The target was a BolA family transcriptional regulator from a Deltaproteobacteria bacterium.

Target sequence: MITPEEIKETLAKVLPASLIETQDLTGGGDHWQVIIVSPAFEGRGLLEQQRMVNDALKEAMNSERIHALTMKLYTPAQWEKLGS

Starting minibinder sequence: MAAGIRLSPETRRLLRKVRRRLRRAIREGRAYAAFAYAAFLELLYDAESERDVEELLRAMDRDEAEFFYGFGFNPRELQ

The structures here were modeled, so every effect on binding is a prediction rather than a measurement.

## Candidate 1: position 70

With valine in place of the binder's Gly70, predicted binding was unchanged. Glycine, in the fourth helix, had only grazed the target, whereas valine packed against target Gln50 and Arg51, and binder Glu66 formed a salt bridge with Arg51. Lost packing on target Leu46 and Leu47 may have offset this. The start remained the working design.

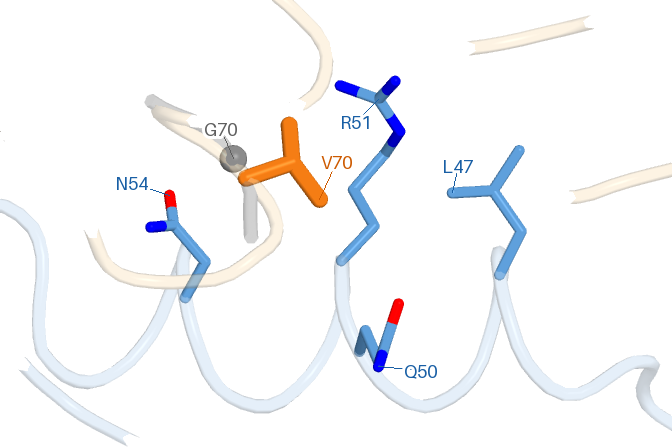
Valine in place of Gly70 near target Gln50 and Arg51, with the old residue gray, the new one orange and the target's residues blue. The close-ups each come from a single predicted structure, whose polar contacts are dashed; the description keeps to bonds found in a majority of the models.

## Candidate 2: positions 67 and 71

Alanine in place of Phe67 and leucine in place of Phe71 sent computed binding sharply down. The rings had rested on target Leu47 and Gln50, respectively, and without them no reliable complex emerged.

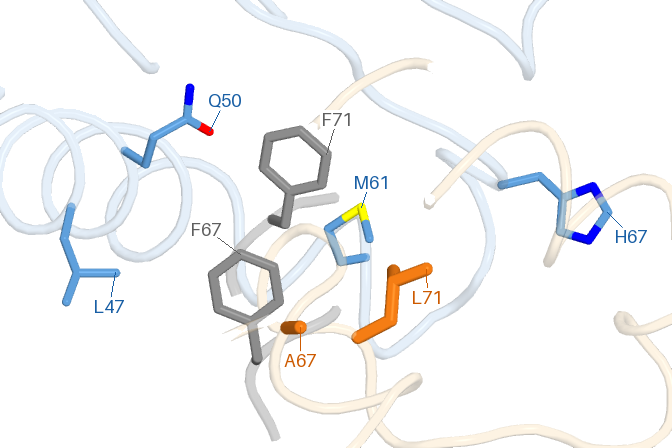
Ala67 and Leu71, overlaid on the earlier pose near target Leu47 and Gln50.

## Candidate 3: position 67

Leucine in place of Phe67, on its own, ranked far lower. The binder's placement again became uncertain, suggesting that hydrophobicity alone could not replace the broad ring against target Leu47.

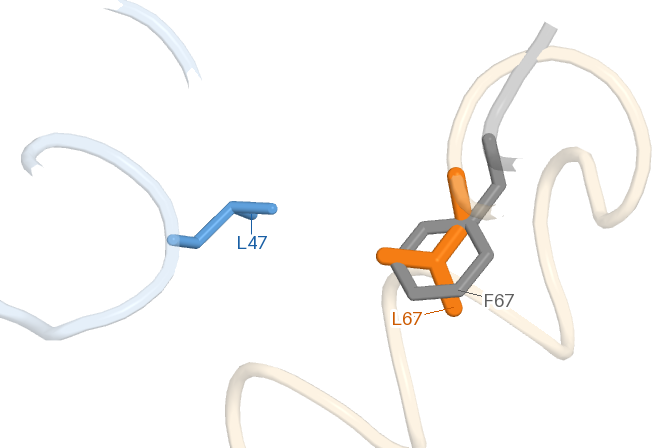
Leucine in place of Phe67 beside target Leu47.

## Candidate 4: position 77

Tyrosine in place of Glu77 improved predicted binding. In the binder's terminal loop, glutamate had hydrogen-bonded to and packed on target His67. Tyrosine kept the packing but hydrogen-bonded to target Glu64, while binder Tyr69 gained contact with target Met61. A neutral hydrogen-bond donor plausibly suited the acidic Glu64 better than another carboxylate did. This became the working design.

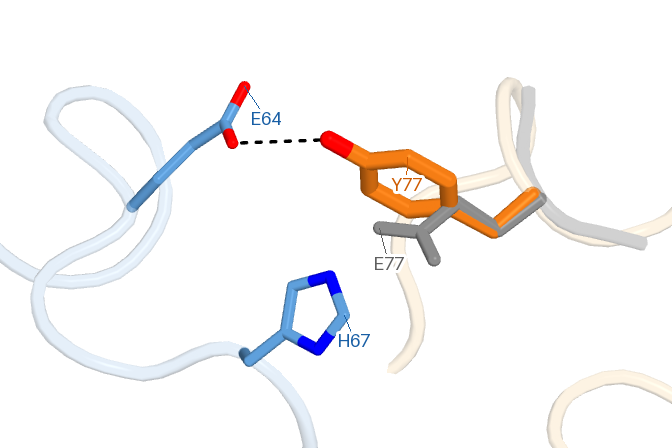
Tyrosine in place of Glu77 with target Glu64 and His67.

## Candidate 5: positions 67 and 70

Computed binding went down with glutamate in place of Phe67 and threonine in place of Gly70. Threonine packed on target Gln50 and Arg51, but glutamate scarcely reached target Leu47, which also lost contact with binder Ala59. Uncovering that leucine probably cost something, though the contacts did not explain why this pair fared better than Leu67 had.

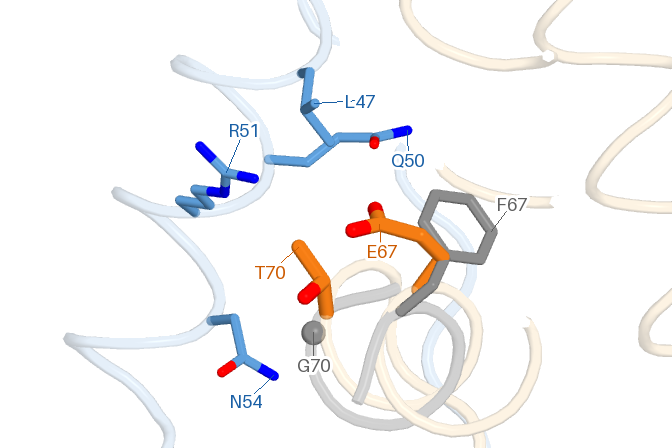
Glu67 and Thr70 near target Leu47, Gln50 and Arg51.

## Candidate 6: position 46

Arginine in place of Asp46 left predicted binding about level. Aspartate, in the second helix, had only brushed target Lys72. The longer arginine hydrogen-bonded to target Tyr74, but binder Glu42 lost its salt bridge to Lys72, apparently an even trade. The edit was set aside.

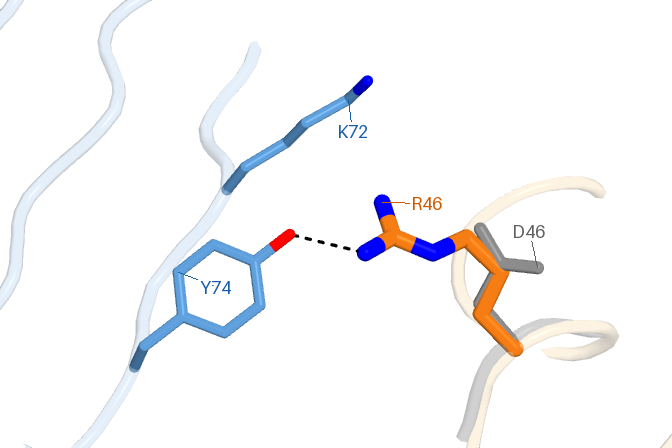
Arginine in place of Asp46 near target Lys72 and Tyr74.

## Candidate 7: positions 43 and 71

The candidate with valine in place of Leu43 and methionine in place of Phe71 ranked higher. Valine, like the leucine in the working design, lay only lightly against target Leu46 and Gln50. Methionine exchanged the ring's packing on Gln50 for glancing contacts with target Gln50, Leu69 and Met71. These contacts did not account for the gain, and neither edit was tested alone. Both entered the working design.

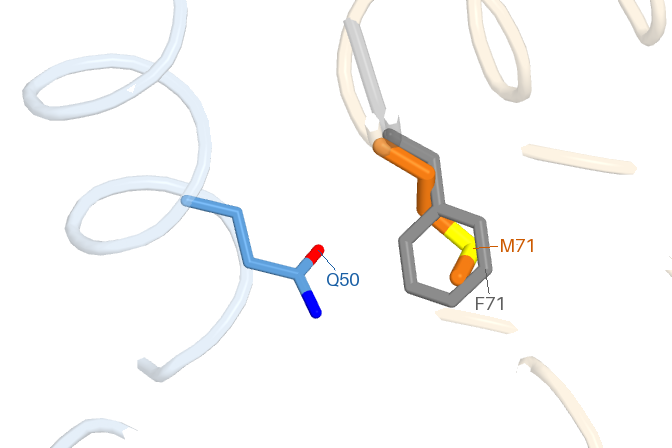
Methionine in place of Phe71 beside target Gln50.

## Candidate 8: positions 59 and 72

Phenylalanine in place of Ala59, with tyrosine in place of Gly72, was expected to hurt badly. Alanine had packed on target Leu47, and glycine had made a backbone hydrogen bond with the target's strand at Leu69. No convincing pose remained, perhaps because one or both rings crowded these spots.

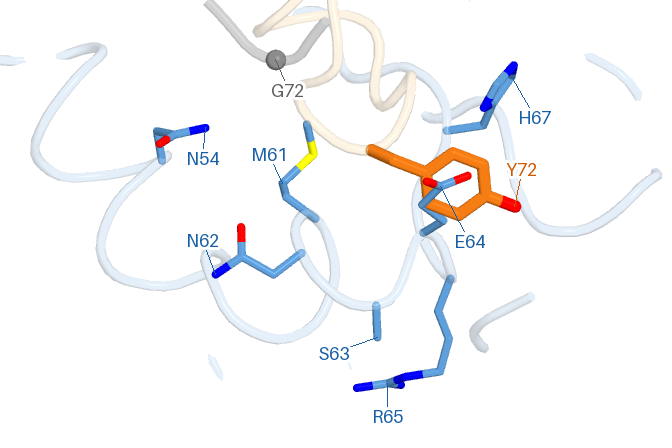
Tyrosine in place of Gly72, overlaid on the earlier pose near target Asn54, Met61 and His67.

## Candidate 9: positions 69 and 73

Predicted binding was greatly reduced by threonine in place of Tyr69 and histidine in place of Phe73. Tyrosine had engaged target Asn54, Met61 and Asn62, while phenylalanine had covered target Ala68 and Thr70. The variant could not be placed reliably, possibly because threonine lacked the reach or histidine was too polar.

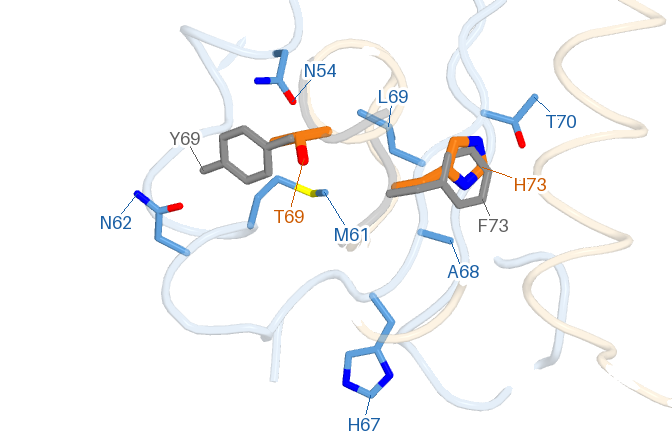
Thr69 and His73 near target Asn54, Asn62, Ala68 and Thr70.

## Candidate 10: positions 55 and 70

Leucine in place of Glu55 and aspartate in place of Gly70 ranked lower. Aspartate formed a salt bridge with target Arg51, but leucine lost most of the glutamate's packing on target Leu47, and binder Ala59 lost its contact there too. The charge pair apparently did not make up for the looser fit.

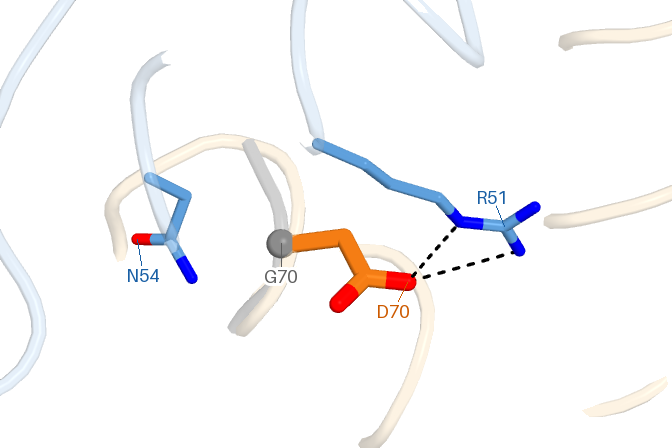
Aspartate in place of Gly70 with target Arg51 and Asn54.

## Candidate 11: positions 39 and 42

With tyrosine in place of Ala39 and leucine in place of Glu42, computed binding fell steeply. Tyrosine outreached alanine, packing on target Thr70 and hydrogen-bonding to the backbone of target Met71. However, leucine forfeited the salt bridge to target Lys72, and binder Asp52 and Leu56 came away from target Leu46. The ring may have propped the interface open.

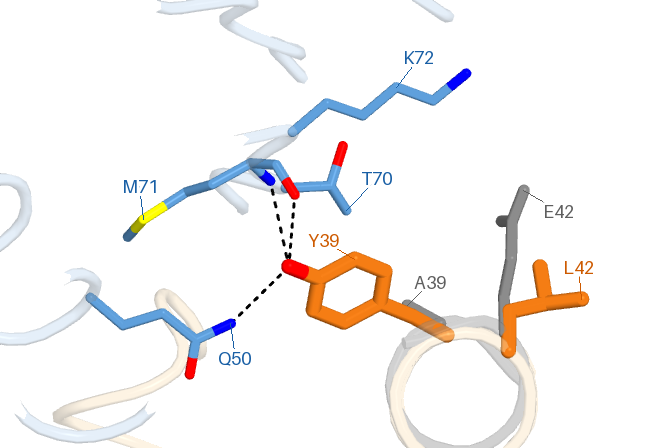
Tyr39 and Leu42 near target Thr70, Met71 and Lys72.

## Candidate 12: positions 72 and 73

Leucine in place of Gly72 and isoleucine in place of Phe73 ranked much lower. Leucine kept the backbone bond to target Leu69 and packed among target Asn54, Leu57, Met61 and Met71, while binder Tyr32 and Asn74 also gained contacts. Isoleucine largely lost the ring's hold on target Ala68 and Thr70. That loss, or strain from replacing glycine, may have outweighed the additions.

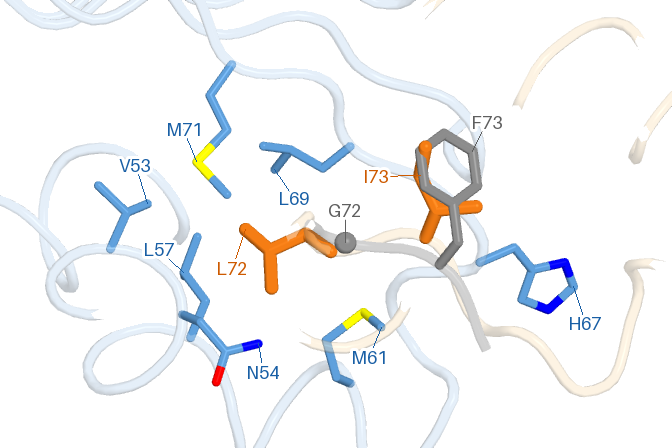
Leu72 and Ile73 near target Leu57, Met61 and Leu69.

## Candidate 13: positions 56 and 70

Valine in place of Leu56, together with serine in place of Gly70, strongly reduced predicted binding. Valine still packed on target Leu46 and Leu47, and serine, like glycine, only skimmed the target around Gln50. The contacts offered no clear reason for so large a drop.

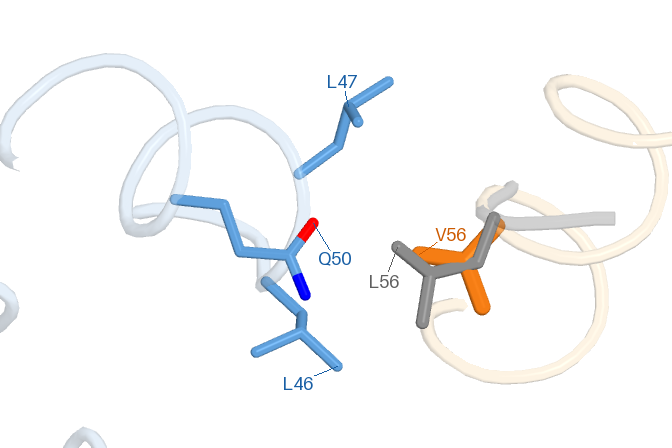
Valine in place of Leu56 near target Leu46 and Leu47.

## Candidate 14: positions 52 and 67

Threonine in place of Asp52 and serine in place of Phe67 were expected to hurt severely, and yielded no dependable pose. Aspartate had hydrogen-bonded to the backbone of target Leu46, a good role for a carboxylate at the start of a target helix. Losing the ring on target Leu47 could also have been enough.

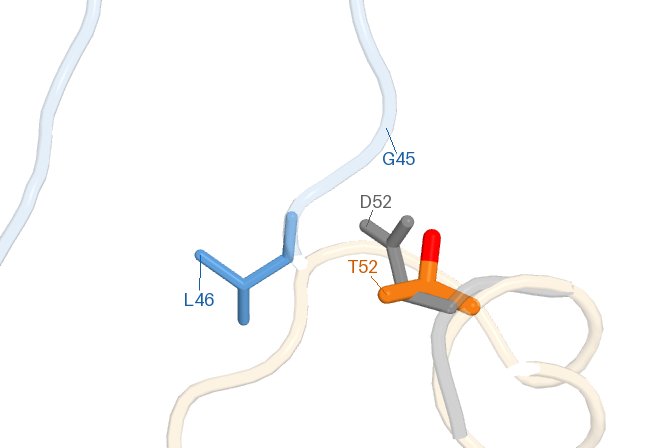
Threonine in place of Asp52, overlaid on the earlier pose beside target Gly45 and Leu46.

## Candidate 15: positions 46 and 70

Computed binding went up with arginine in place of Asp46 and isoleucine in place of Gly70. Where aspartate had made no lasting contact, arginine packed on target Lys72 and hydrogen-bonded to Tyr74. Isoleucine packed on target Gln50 and Arg51, and binder Met71 settled against Gln50. The Glu42 salt bridge was lost, as was packing on target Leu47 by Ala59 and on target Thr70 by Phe73. Arginine alone had been neutral in an earlier design, hinting at a role for isoleucine without isolating it. The working design took both edits.

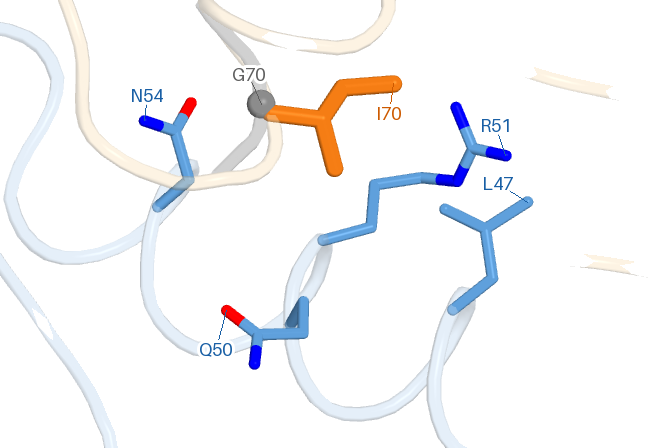
Isoleucine in place of Gly70 near target Gln50 and Arg51.

## Candidate 16: position 48

Arginine in place of Glu48 made no appreciable difference to predicted binding. The loop glutamate had brushed target Gln78 and Lys81, whereas arginine packed on and hydrogen-bonded to Gln78. That contact was perhaps too peripheral to matter, and the edit was not kept.

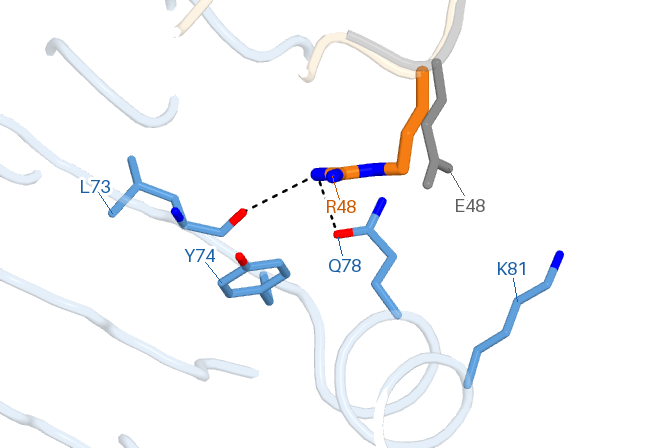
Arginine in place of Glu48 near target Gln78 and Lys81.

## Candidate 17: position 69

With arginine in place of Tyr69, the ranking held roughly steady. Tyrosine's hydrogen bonds to target Asn54 and Asn62 disappeared, and the new positive charge sat near target Lys58. The contacts did not explain this tolerance, and the working design kept its tyrosine.

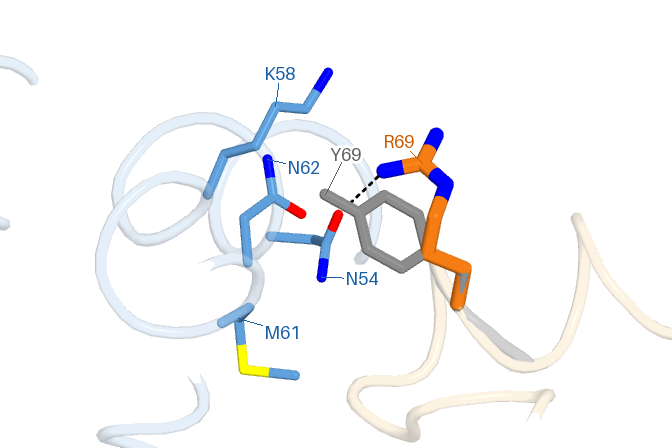
Arginine in place of Tyr69 near target Asn54, Lys58 and Asn62.

## What the predictions favored

Candidate 15 was the best design, carrying Val43, Arg46, Ile70, Met71 and Tyr77. It ranked far above the start, with a confidently modeled interface.

Final sequence: MAAGIRLSPETRRLLRKVRRRLRRAIREGRAYAAFAYAAFLEVLYRAESERDVEELLRAMDRDEAEFFYIMGFNPRYLQ

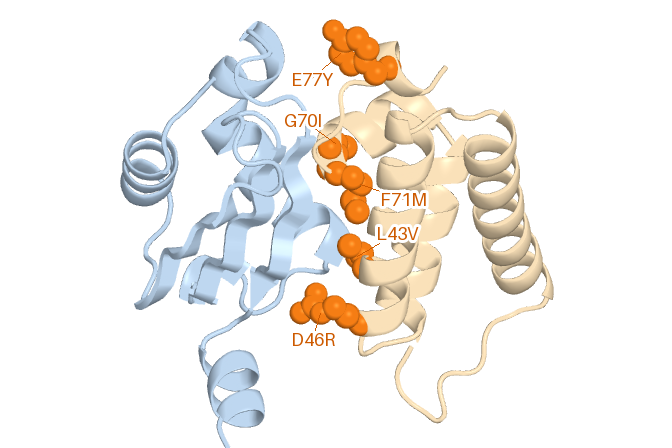
The final complex, with the target pale blue, the binder pale orange and side chains that differ from the start as orange spheres.

The predictions favored covering target Leu46 and Leu47 with binder Phe67 and Leu56, with Asp52 bonded to the adjacent backbone. Along the target's sheet, the best design retained aromatic Tyr32, Phe35 and Phe73, plus Gly72 for backbone pairing with target Leu69, although none was tested alone.

The clearest gain came from binder Tyr77, a neutral aromatic donor to target Glu64, which also paired with binder Arg76 in the final model. Against target Gln50 and Arg51, hydrophobic Ile70 and Met71 were favored, each alongside another edit. Binder positions 46, 48 and 69 tolerated arginine.

The predictions argued most directly against replacing Phe67. They also disfavored the pairs that put bulk at binder positions 39, 59 or 72, replaced Phe73, or placed small polar residues at 70. New contacts tended not to pay when existing packing was given up around the target's two leucines.